Substitutions in an antibody Fv directed at an antibiotic biosynthesis monooxygenase

The target is an antibiotic biosynthesis monooxygenase from Opitutae.

Target sequence: MSHIVILEGSVPTDKLEACVELFAKNRLADTKTYDGCQSCLGAVNKSESVITLWTQWESAEHFDRYMEWRTERGDFAEVLSYFIGEPRITRSKLFFS

Starting Fv, with heavy chain (HC) and light chain (LC) each numbered sequentially: VH: DVQLQESGPSLVKPSQTLSLTCSVTGDTDTFFRWSWIRKFPGNRLEYMGYVLSNGATSYNPSLKSRISITRDTSKNQYYLDLNSVTTEDTATYYCANQAQGYWGQGTLVTVSA VL: DIVLTQSPATLSVTPGNSVSLSCRASQSVMSFLHWYQQKSHESPRLLIKYADRRESGIPSRFRGRGRGTRFRLSINSVETEDFGMYFCQQDHLTPDTFGGGTKLEIK

This is the structural model for those sequences.
């Protein structure tokens, strides 16, 4: 059963546009390329300066391997550093699409 | 637009420390990743390492005992220190923000007695 | 370290003809393989990311393909401004590594 991971958080208003571009061109492009990623969506609420990332994985194990990879590169800490405070991260099983 | 430019000595003696500066101008945002890459004579490229906006670093294991990459966000500058150089460290050194496709013009450093 | 082996080392071509450059990885890099062009006295210029995604402003005559361990960069109808060095680069596993390059020169 597909595994869904959603990350949502606030970004400083003056950095929002640059952050969206970086995520689209590099960080989410990486995620979309990693084995087991079935879908990778990014959304922005400009008025609230909030970014939401929606990713779908073949299984929880595929996501766990992806996270190990991202963590060992240091890229995950970099992603987190763009947000004010800690973003909310949730993991779920897909029940309808 | 973001522009990167390397600066530092063009000649360094063996056993000394090679120190280079990357100056960043334009729409500068401190969350960029800054990398150092060098090109040896004979066109071989080697990835040296990077520093993140939060100060975290990652280094090529082949250089780990000799390399330090640091930053001064107030000056928008990034630094490379390579200790105990030999003639094998002669190369053109580039700073880059690969995430956004920006490279400096490169600076040739010759290590010679 | 992942070794990227580029072939041929030198490729001589008459403008107007097409060429294909090879990059082989010592182990799978999935599609985390990127192509650069470097002309004399210039910085590397990114052409292709993720094996086949052409960067903005790169002419359509440049095409990348491959996945895993075998990758190719094709240049259809080579133009005089295309001569120079071409490097593949991987960032799947640390450290990032580059291929040894292919020199594209006029025949």
């Amino acid at each position: 059963m597909s595994h869904i991971v959603i990350l949502e958080g606030s970004v400083p208003t003056d950095k929002l546009e640059a952050c969206v571009e970086l995520f689209a061109k590099n960080r989410l492009a990486d995620t979309k390329t990693y084995d087991g990623c079935q879908s990778c969506l990014g959304a922005v609420n400009k008025s609230e300066s909030v970014i939401t990332l929606w990713t779908q994985w073949e299984s929880a194990e595929h996501f766990d391997r992806y996270m190990e990879w991202r963590t060992e590169r240091g890229d995950f800490a970099e992603v987190l550093s763009y947000f004010i405070g800690e973003p909310r991260i949730t993991r779920s099983k897909l029940f309808f699409s | 637009d973001v522009q990167l430019q390397e600066s530092g000595p063009s000649l360094v003696k063996p056993s000394q420390t090679l120190s280079l500066t990357c100056s960043v101008t334009g729409d500068t945002d401190t969350f960029f990743r800054w990398s150092w890459i060098r090109k040896f004579p004979g066109n071989r490229l080697e990835y040296m390492g990077y520093v993140l906006s939060n100060g975290a670093t990652s280094y090529n294991p082949s250089l780990k005992s000799r390399i330090s990459i640091t930053r001064d966000t107030s000056k928008n500058q990034y630094y490379l220190d390579l200790n105990s150089v030999t003639t094998e460290d002669t190369a053109t050194y580039y700073c880059a923000n690969q995430a956004q496709g920006y490279w400096g013009q490169g600076t040739l450093v010759t290590v010679s007695a | 370290d992942i070794v990227l082996t580029q072939s041929p080392a030198t490729l001589s071509v008459t403008p107007g003809n097409s060429v294909s450059l090879s990059c082989r990885a010592s182990q799978s890099v999935m599609s985390f393989l990127h192509w650069y062009q470097q002309k004399s006295h210039e910085s590397p210029r990114l052409l292709i990311k993720y094996a086949d995604r052409r960067e903005s402003g790169i002419p359509s005559r440049f095409r990348g393909r491959g996945r895993g361990t075998r990758f190719r960069l094709s240049i259809n109808s080579v133009e005089t401004e295309d001569f120079g060095m071409y490097f593949c680069q991987q960032d799947h596993l640390t450290p990032d590594t580059f291929g040894g390059g292919t020199k594209l020169e006029i025949k």

All structures and binding outcomes here come from prediction, not from measurement.

The first mutant is LC M30I, in CDR-L1. LC Met30 lies against Tyr34 and Asp35 in a target loop (residues without an HC or LC label are the target's). The result is a large predicted loss, and the parent sequence, the best so far, stays as it is. The mutant cannot be placed reliably on the target, so there are no contacts to read. Isoleucine is shorter than methionine and branches near the backbone, which may suit this loop poorly.

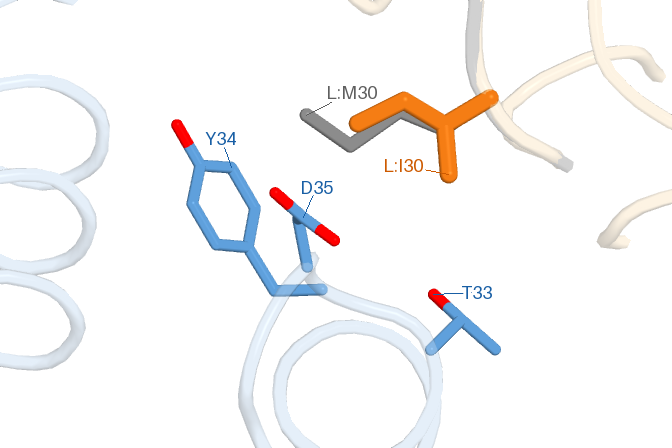
LC M30I beside Thr33, Tyr34 and Asp35, with the old side chain gray, the new one orange and target residues blue. In every panel, a dashed line is a polar contact in that particular model; the discussion ignores those that don't recur across predictions.

Next door, LC S31K replaces a serine that only grazes Thr33. This brings a predicted gain and joins the parent sequence. The lysine makes no more contact than the serine did, so the contacts leave the gain unexplained. A positive charge may be welcome in the general vicinity of Asp30 and Asp35, but no salt bridge appears.

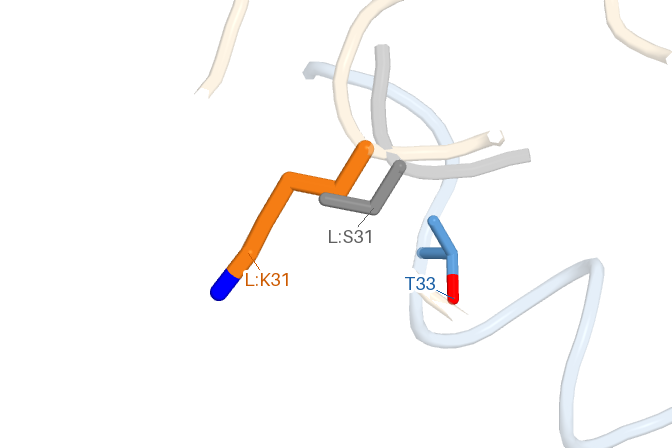
LC S31K and target Thr33.

In CDR-H3, HC Q100L alters a glutamine in glancing contact with Lys25. Predicted binding is essentially unchanged, and the glutamine stays. Leucine does settle against Lys25, presumably along its aliphatic stem, but that seems to be worth little.

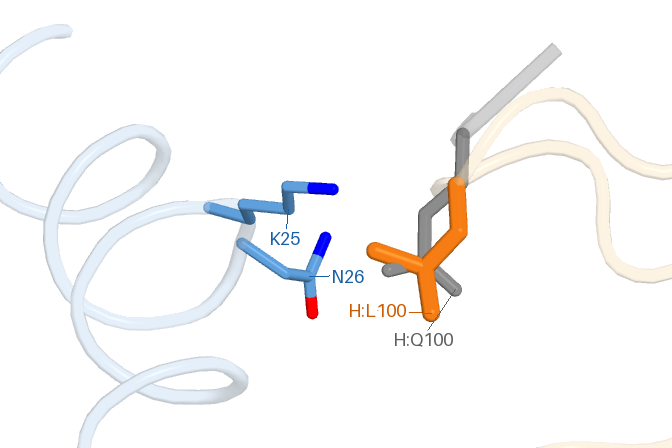
HC Q100L near target Lys25 and Asn26.

Four substitutions then come together: HC F32I, HC Y50R, HC Q100K and LC Y50H. HC Phe32 brushes Leu22 and Glu78, HC Tyr50 hydrogen bonds to the Arg73 backbone, and HC Gln100 grazes Lys25. LC Tyr50, in CDR-L2, covers Ala29, Asp30 and Thr33 on a target helix and hydrogen bonds to Asp30. The combination suffers a large predicted loss and is dropped. No dependable binding geometry emerges, and the damage cannot be assigned to any one substitution.

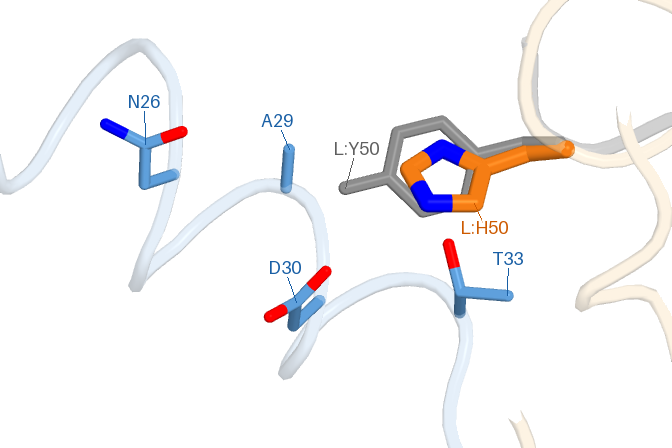
LC Y50H near target Asn26, Ala29, Asp30 and Thr33, with the mutant overlaid on the earlier design's pose.

LC Y50N changes that light-chain tyrosine alone, replacing the ring that spans Ala29, Asp30 and Thr33. A predicted loss follows, so the tyrosine remains. Asparagine touches and hydrogen bonds to Thr33 but reaches neither Ala29 nor Asp30. New contacts from HC Phe32 to Glu78 and from LC Lys31 to Thr33 do not make up the difference. A small polar group probably covers too little of the helix.

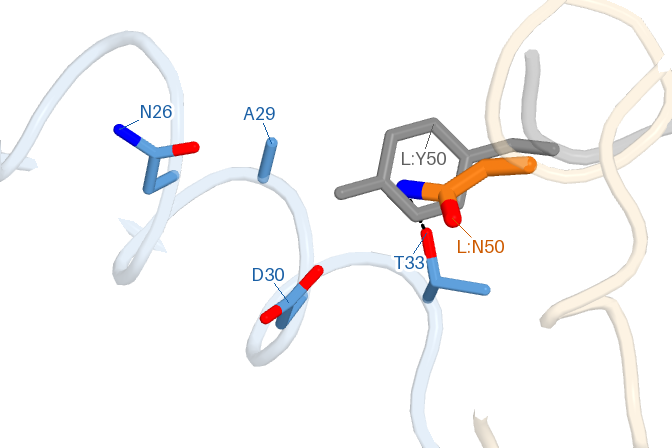
LC Y50N with target Asn26, Ala29, Asp30 and Thr33.

LC Y50I puts an aliphatic side chain in place of the same tyrosine and its hydrogen bond to Asp30. Here the predicted loss is large, and the parent sequence is kept. Isoleucine meets only Ala29. Elsewhere, HC Phe32 picks up Glu78 and Tyr82, LC Asp91 forms a salt bridge with Arg73, and HC Arg33 is no longer close to that arginine. These look favorable, yet the mutant fares badly, which suggests that the tyrosine's reach and hydrogen bonding matter more.

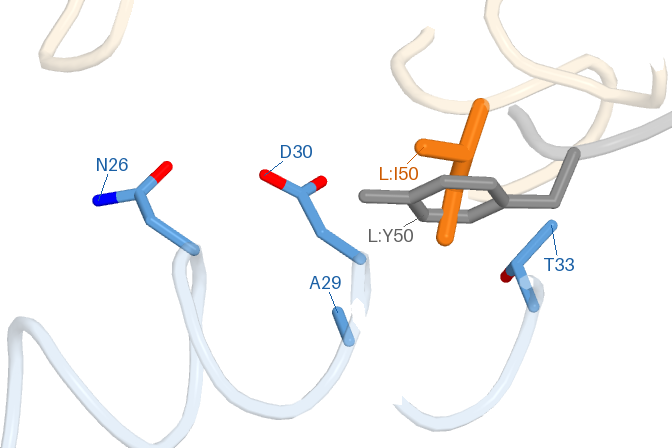
LC Y50I with target Asn26, Ala29, Asp30 and Thr33.

LC M30Q returns to the methionine resting on Tyr34 and Asp35. The outcome is a predicted gain, and glutamine is carried forward. It preserves both contacts and adds a hydrogen bond to the Asp35 backbone, while LC Arg53 recovers a hydrogen bond to Thr33 seen in the starting design. Like methionine, and unlike isoleucine, glutamine is long and unbranched near the backbone. It probably fits the same space while offering the loop a polar partner.

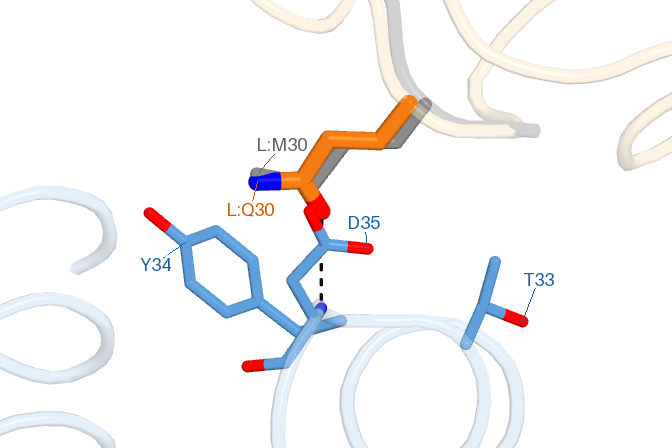
LC M30Q beside target Thr33, Tyr34 and Asp35.

LC R53E reverses a charge in CDR-L2, where the arginine hydrogen bonds to Thr33 and leans on the similarly charged Lys32. The prediction hardly moves, and the substitution is not adopted. Glutamate only skims Lys32 and makes no salt bridge, so relief from repulsion may simply offset the lost contacts. On the other chain, HC Asp29 gains contact with Ala18 and HC Leu52 loses Glu78.

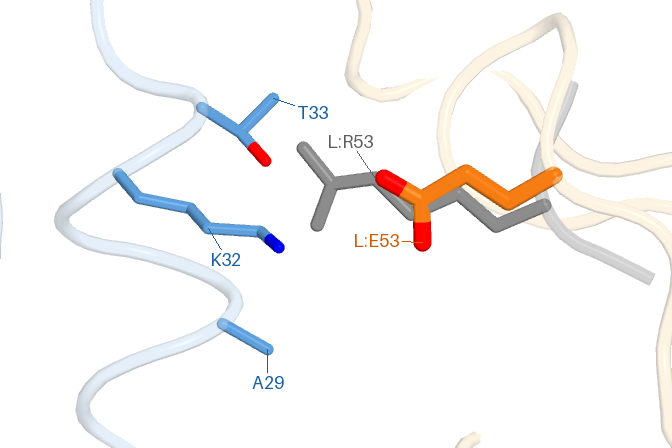
LC R53E near target Ala29, Lys32 and Thr33.

With LC Y50T, the residue replaced is again the tyrosine over Ala29, Asp30 and Thr33, which in this parent sequence hydrogen bonds to both the side chain and backbone of Asp30. It gives a predicted loss and is set aside. Threonine holds no lasting contact with the target, and LC Arg53 loses its bond to Thr33, although LC Lys31 moves against that residue. As with asparagine and isoleucine, the side chain appears too short to do the tyrosine's job.

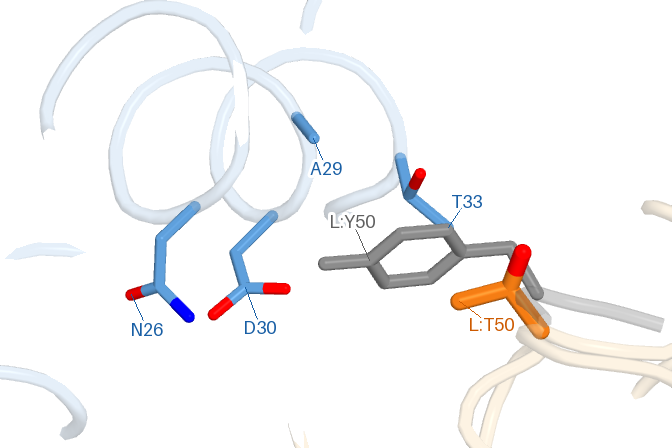
LC Y50T with target Asn26, Ala29, Asp30 and Thr33.

The heavy chain has its own Tyr50, in CDR-H2, and HC Y50L removes its hydrogen bond to the Arg73 backbone. There is no appreciable predicted change, so the parent sequence stands. Leucine makes no persistent target contact, which implies that this hydrogen bond contributes little.

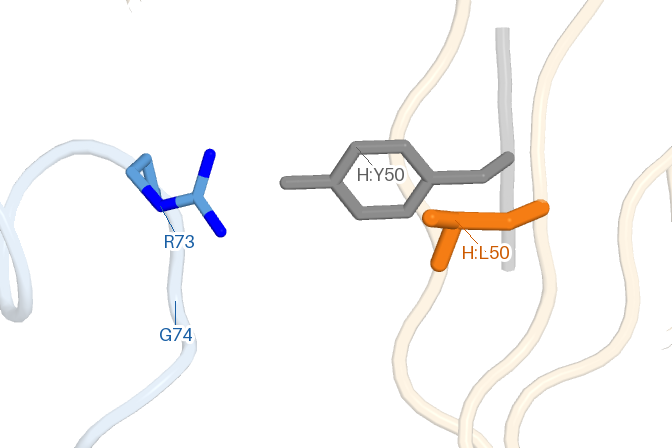
HC Y50L near target Arg73 and Gly74.

In CDR-L3, LC H92F replaces a histidine that lies against Tyr34 and hydrogen bonds through its own backbone to Trp69. This mutant shows a predicted gain and becomes the parent sequence. Phenylalanine retains both interactions and also rests against Trp69. A larger, less polar ring is likely the better match for these two aromatic residues.

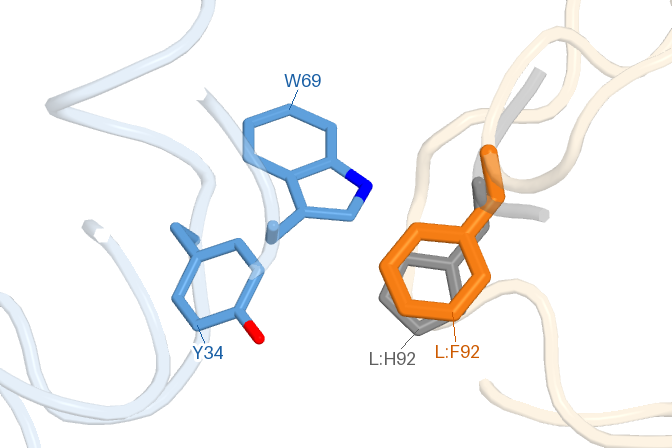
LC H92F with target Tyr34 and Trp69.

Another mutant combines HC L52F, HC Q100P, LC Y50E and LC D91Y. Beforehand, HC Leu52 contacts Glu78, HC Gln100 has no stable partner, LC Tyr50 holds its helical patch around Asp30, and LC Asp91 makes a backbone hydrogen bond to Arg73. Together they produce a large predicted loss, and none is kept. HC Phe52 and LC Tyr91 preserve the old contacts, and HC Pro100 stays clear of the target. LC Glu50 hydrogen bonds to Thr33 but brings a negative charge up to Asp30. LC Arg53 again loses Thr33 as LC Lys31 gains it. The earlier single mutants make LC Y50E a natural suspect, though it is not isolated here.

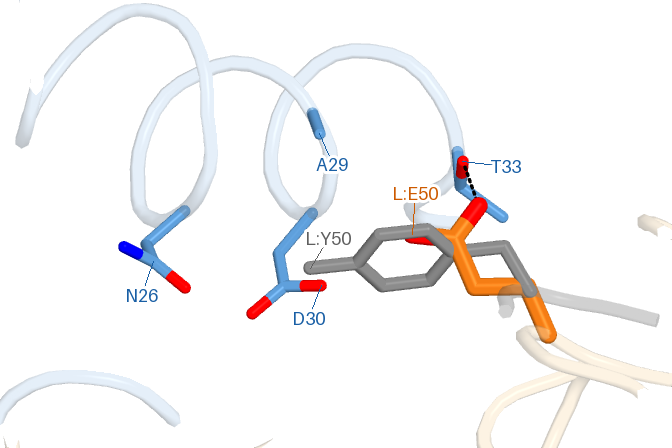
LC Y50E with target Asn26, Ala29, Asp30 and Thr33.

HC D29R, in CDR-H1, swaps out an aspartate that just reaches Ala18. Predicted binding stays about level, and the parent sequence is unchanged. Arginine sits more fully against Ala18 but finds no charged partner in this model.

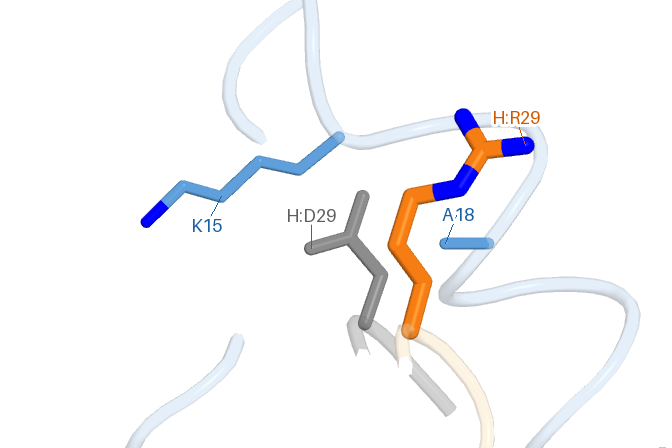
HC D29R near target Lys15 and Ala18.

HC D29R then appears alongside HC Q100E, LC L93R and LC D96L. Apart from the light touch of HC Asp29 on Ala18, none of the old residues engages the target consistently. The set yields a predicted gain, and all four enter the parent sequence. HC Arg29 now forms salt bridges with Glu17 and Glu21 as well as contacting Ala18. LC Arg93 grazes Glu72, while HC Glu100 and LC Leu96 remain off the target. In addition, HC Thr30 meets Leu22, HC Asn54 meets Glu78, and LC Asp91 forms a salt bridge with Arg73. Better charge pairing is a plausible reason, but HC D29R made no difference alone, so the credit belongs to the combination.

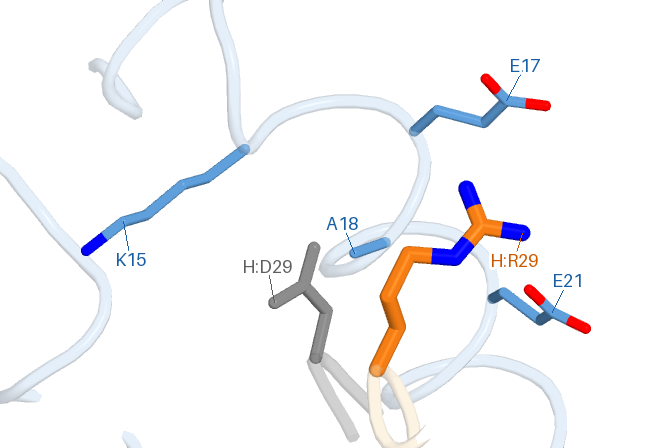
HC D29R, in the combined mutant, with target Lys15, Glu17, Ala18 and Glu21.

HC F32W enlarges a CDR-H1 ring that now rests on Asn26 and Arg27. The prediction shows neither gain nor loss, and phenylalanine stays. Tryptophan keeps those contacts and extends to Leu22 and Glu78, while HC Thr30 reaches Lys25. The site evidently has room, but the added contact earns no predicted benefit.

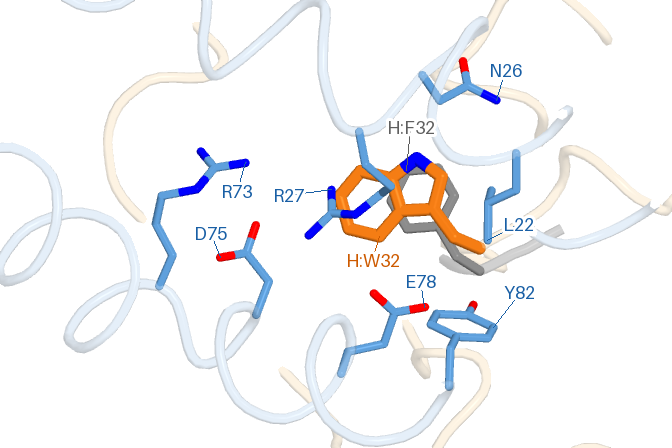
HC F32W among target Leu22, Asn26, Arg27, Arg73, Asp75, Glu78 and Tyr82.

HC F32Y adds a hydroxyl to the same ring over Asn26 and Arg27. This too is neutral in the prediction and is not retained. Tyrosine keeps both contacts, adds Glu78 and hydrogen bonds to Arg27. The new bond may only repay the cost of taking the hydroxyl out of water, and the three aromatics seem about equally suitable.

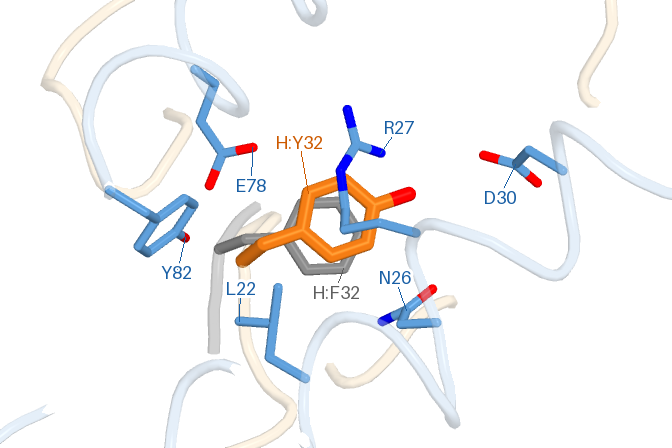
HC F32Y among target Leu22, Asn26, Arg27, Asp30, Glu78 and Tyr82.

HC R33V removes a CDR-H1 positive charge that sits near the target's Arg73. Predicted binding is much as before, so the arginine remains. Valine has no regular contact with the target. HC Tyr50 regains its hydrogen bond to the Arg73 backbone, but the LC Asp91 salt bridge disappears, and these effects may cancel any relief from repulsion.

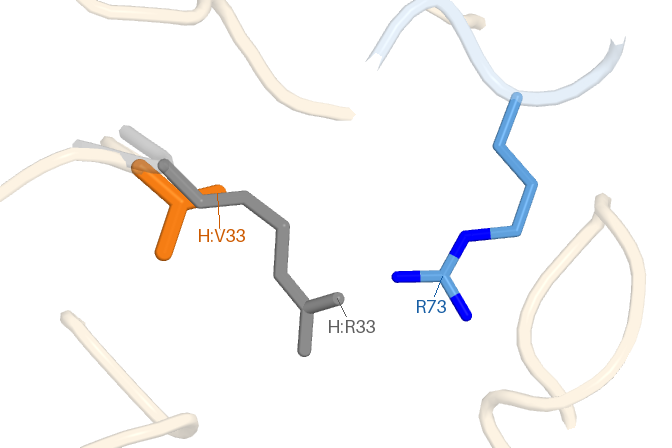
HC R33V and target Arg73.

The best design overall carries LC M30Q, S31K, H92F, L93R and D96L with HC D29R and Q100E. It shows a large predicted gain over the starting Fv, and its interface is modelled with confidence.

Final sequence: VH: DVQLQESGPSLVKPSQTLSLTCSVTGDTRTFFRWSWIRKFPGNRLEYMGYVLSNGATSYNPSLKSRISITRDTSKNQYYLDLNSVTTEDTATYYCANQAEGYWGQGTLVTVSA VL: DIVLTQSPATLSVTPGNSVSLSCRASQSVQKFLHWYQQKSHESPRLLIKYADRRESGIPSRFRGRGRGTRFRLSINSVETEDFGMYFCQQDFRTPLTFGGGTKLEIK

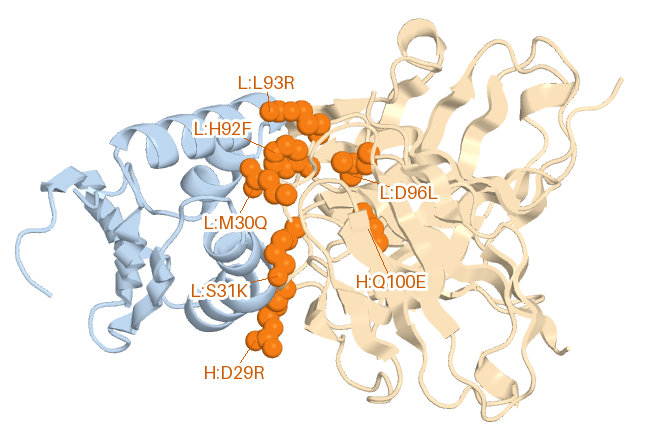
The final complex, with the target pale blue, the Fv pale orange and side chains that differ from the start as orange spheres.

For this target, the predictions favor a light chain fitted closely to the stretch from Ala29 to Asp35 and to Trp69. They favor tyrosine at LC 50, covering the helix and hydrogen bonding to Asp30, and a long, flexible side chain at LC 30, best of all glutamine bonding to the Asp35 backbone. Phenylalanine suits LC 92, against Tyr34 and Trp69, and lysine is preferred to serine at LC 31 for reasons that remain unclear. Around this core, LC Phe32 contacts Asp30, Thr33, Tyr34 and Trp69, and framework LC Arg67 pairs with Asp35, though neither is varied. LC Asp91 pairs with Arg73, and HC Arg29 with Glu17 and Glu21, the latter only once its companion substitutions are present.

HC 32 accepts any of the three aromatics tried, while the single substitutions at HC 33, HC 50, HC 100 and LC 53 make little predicted difference. The things to avoid are shorter side chains at LC 50, probably a negative charge there beside Asp30, and isoleucine at LC 30.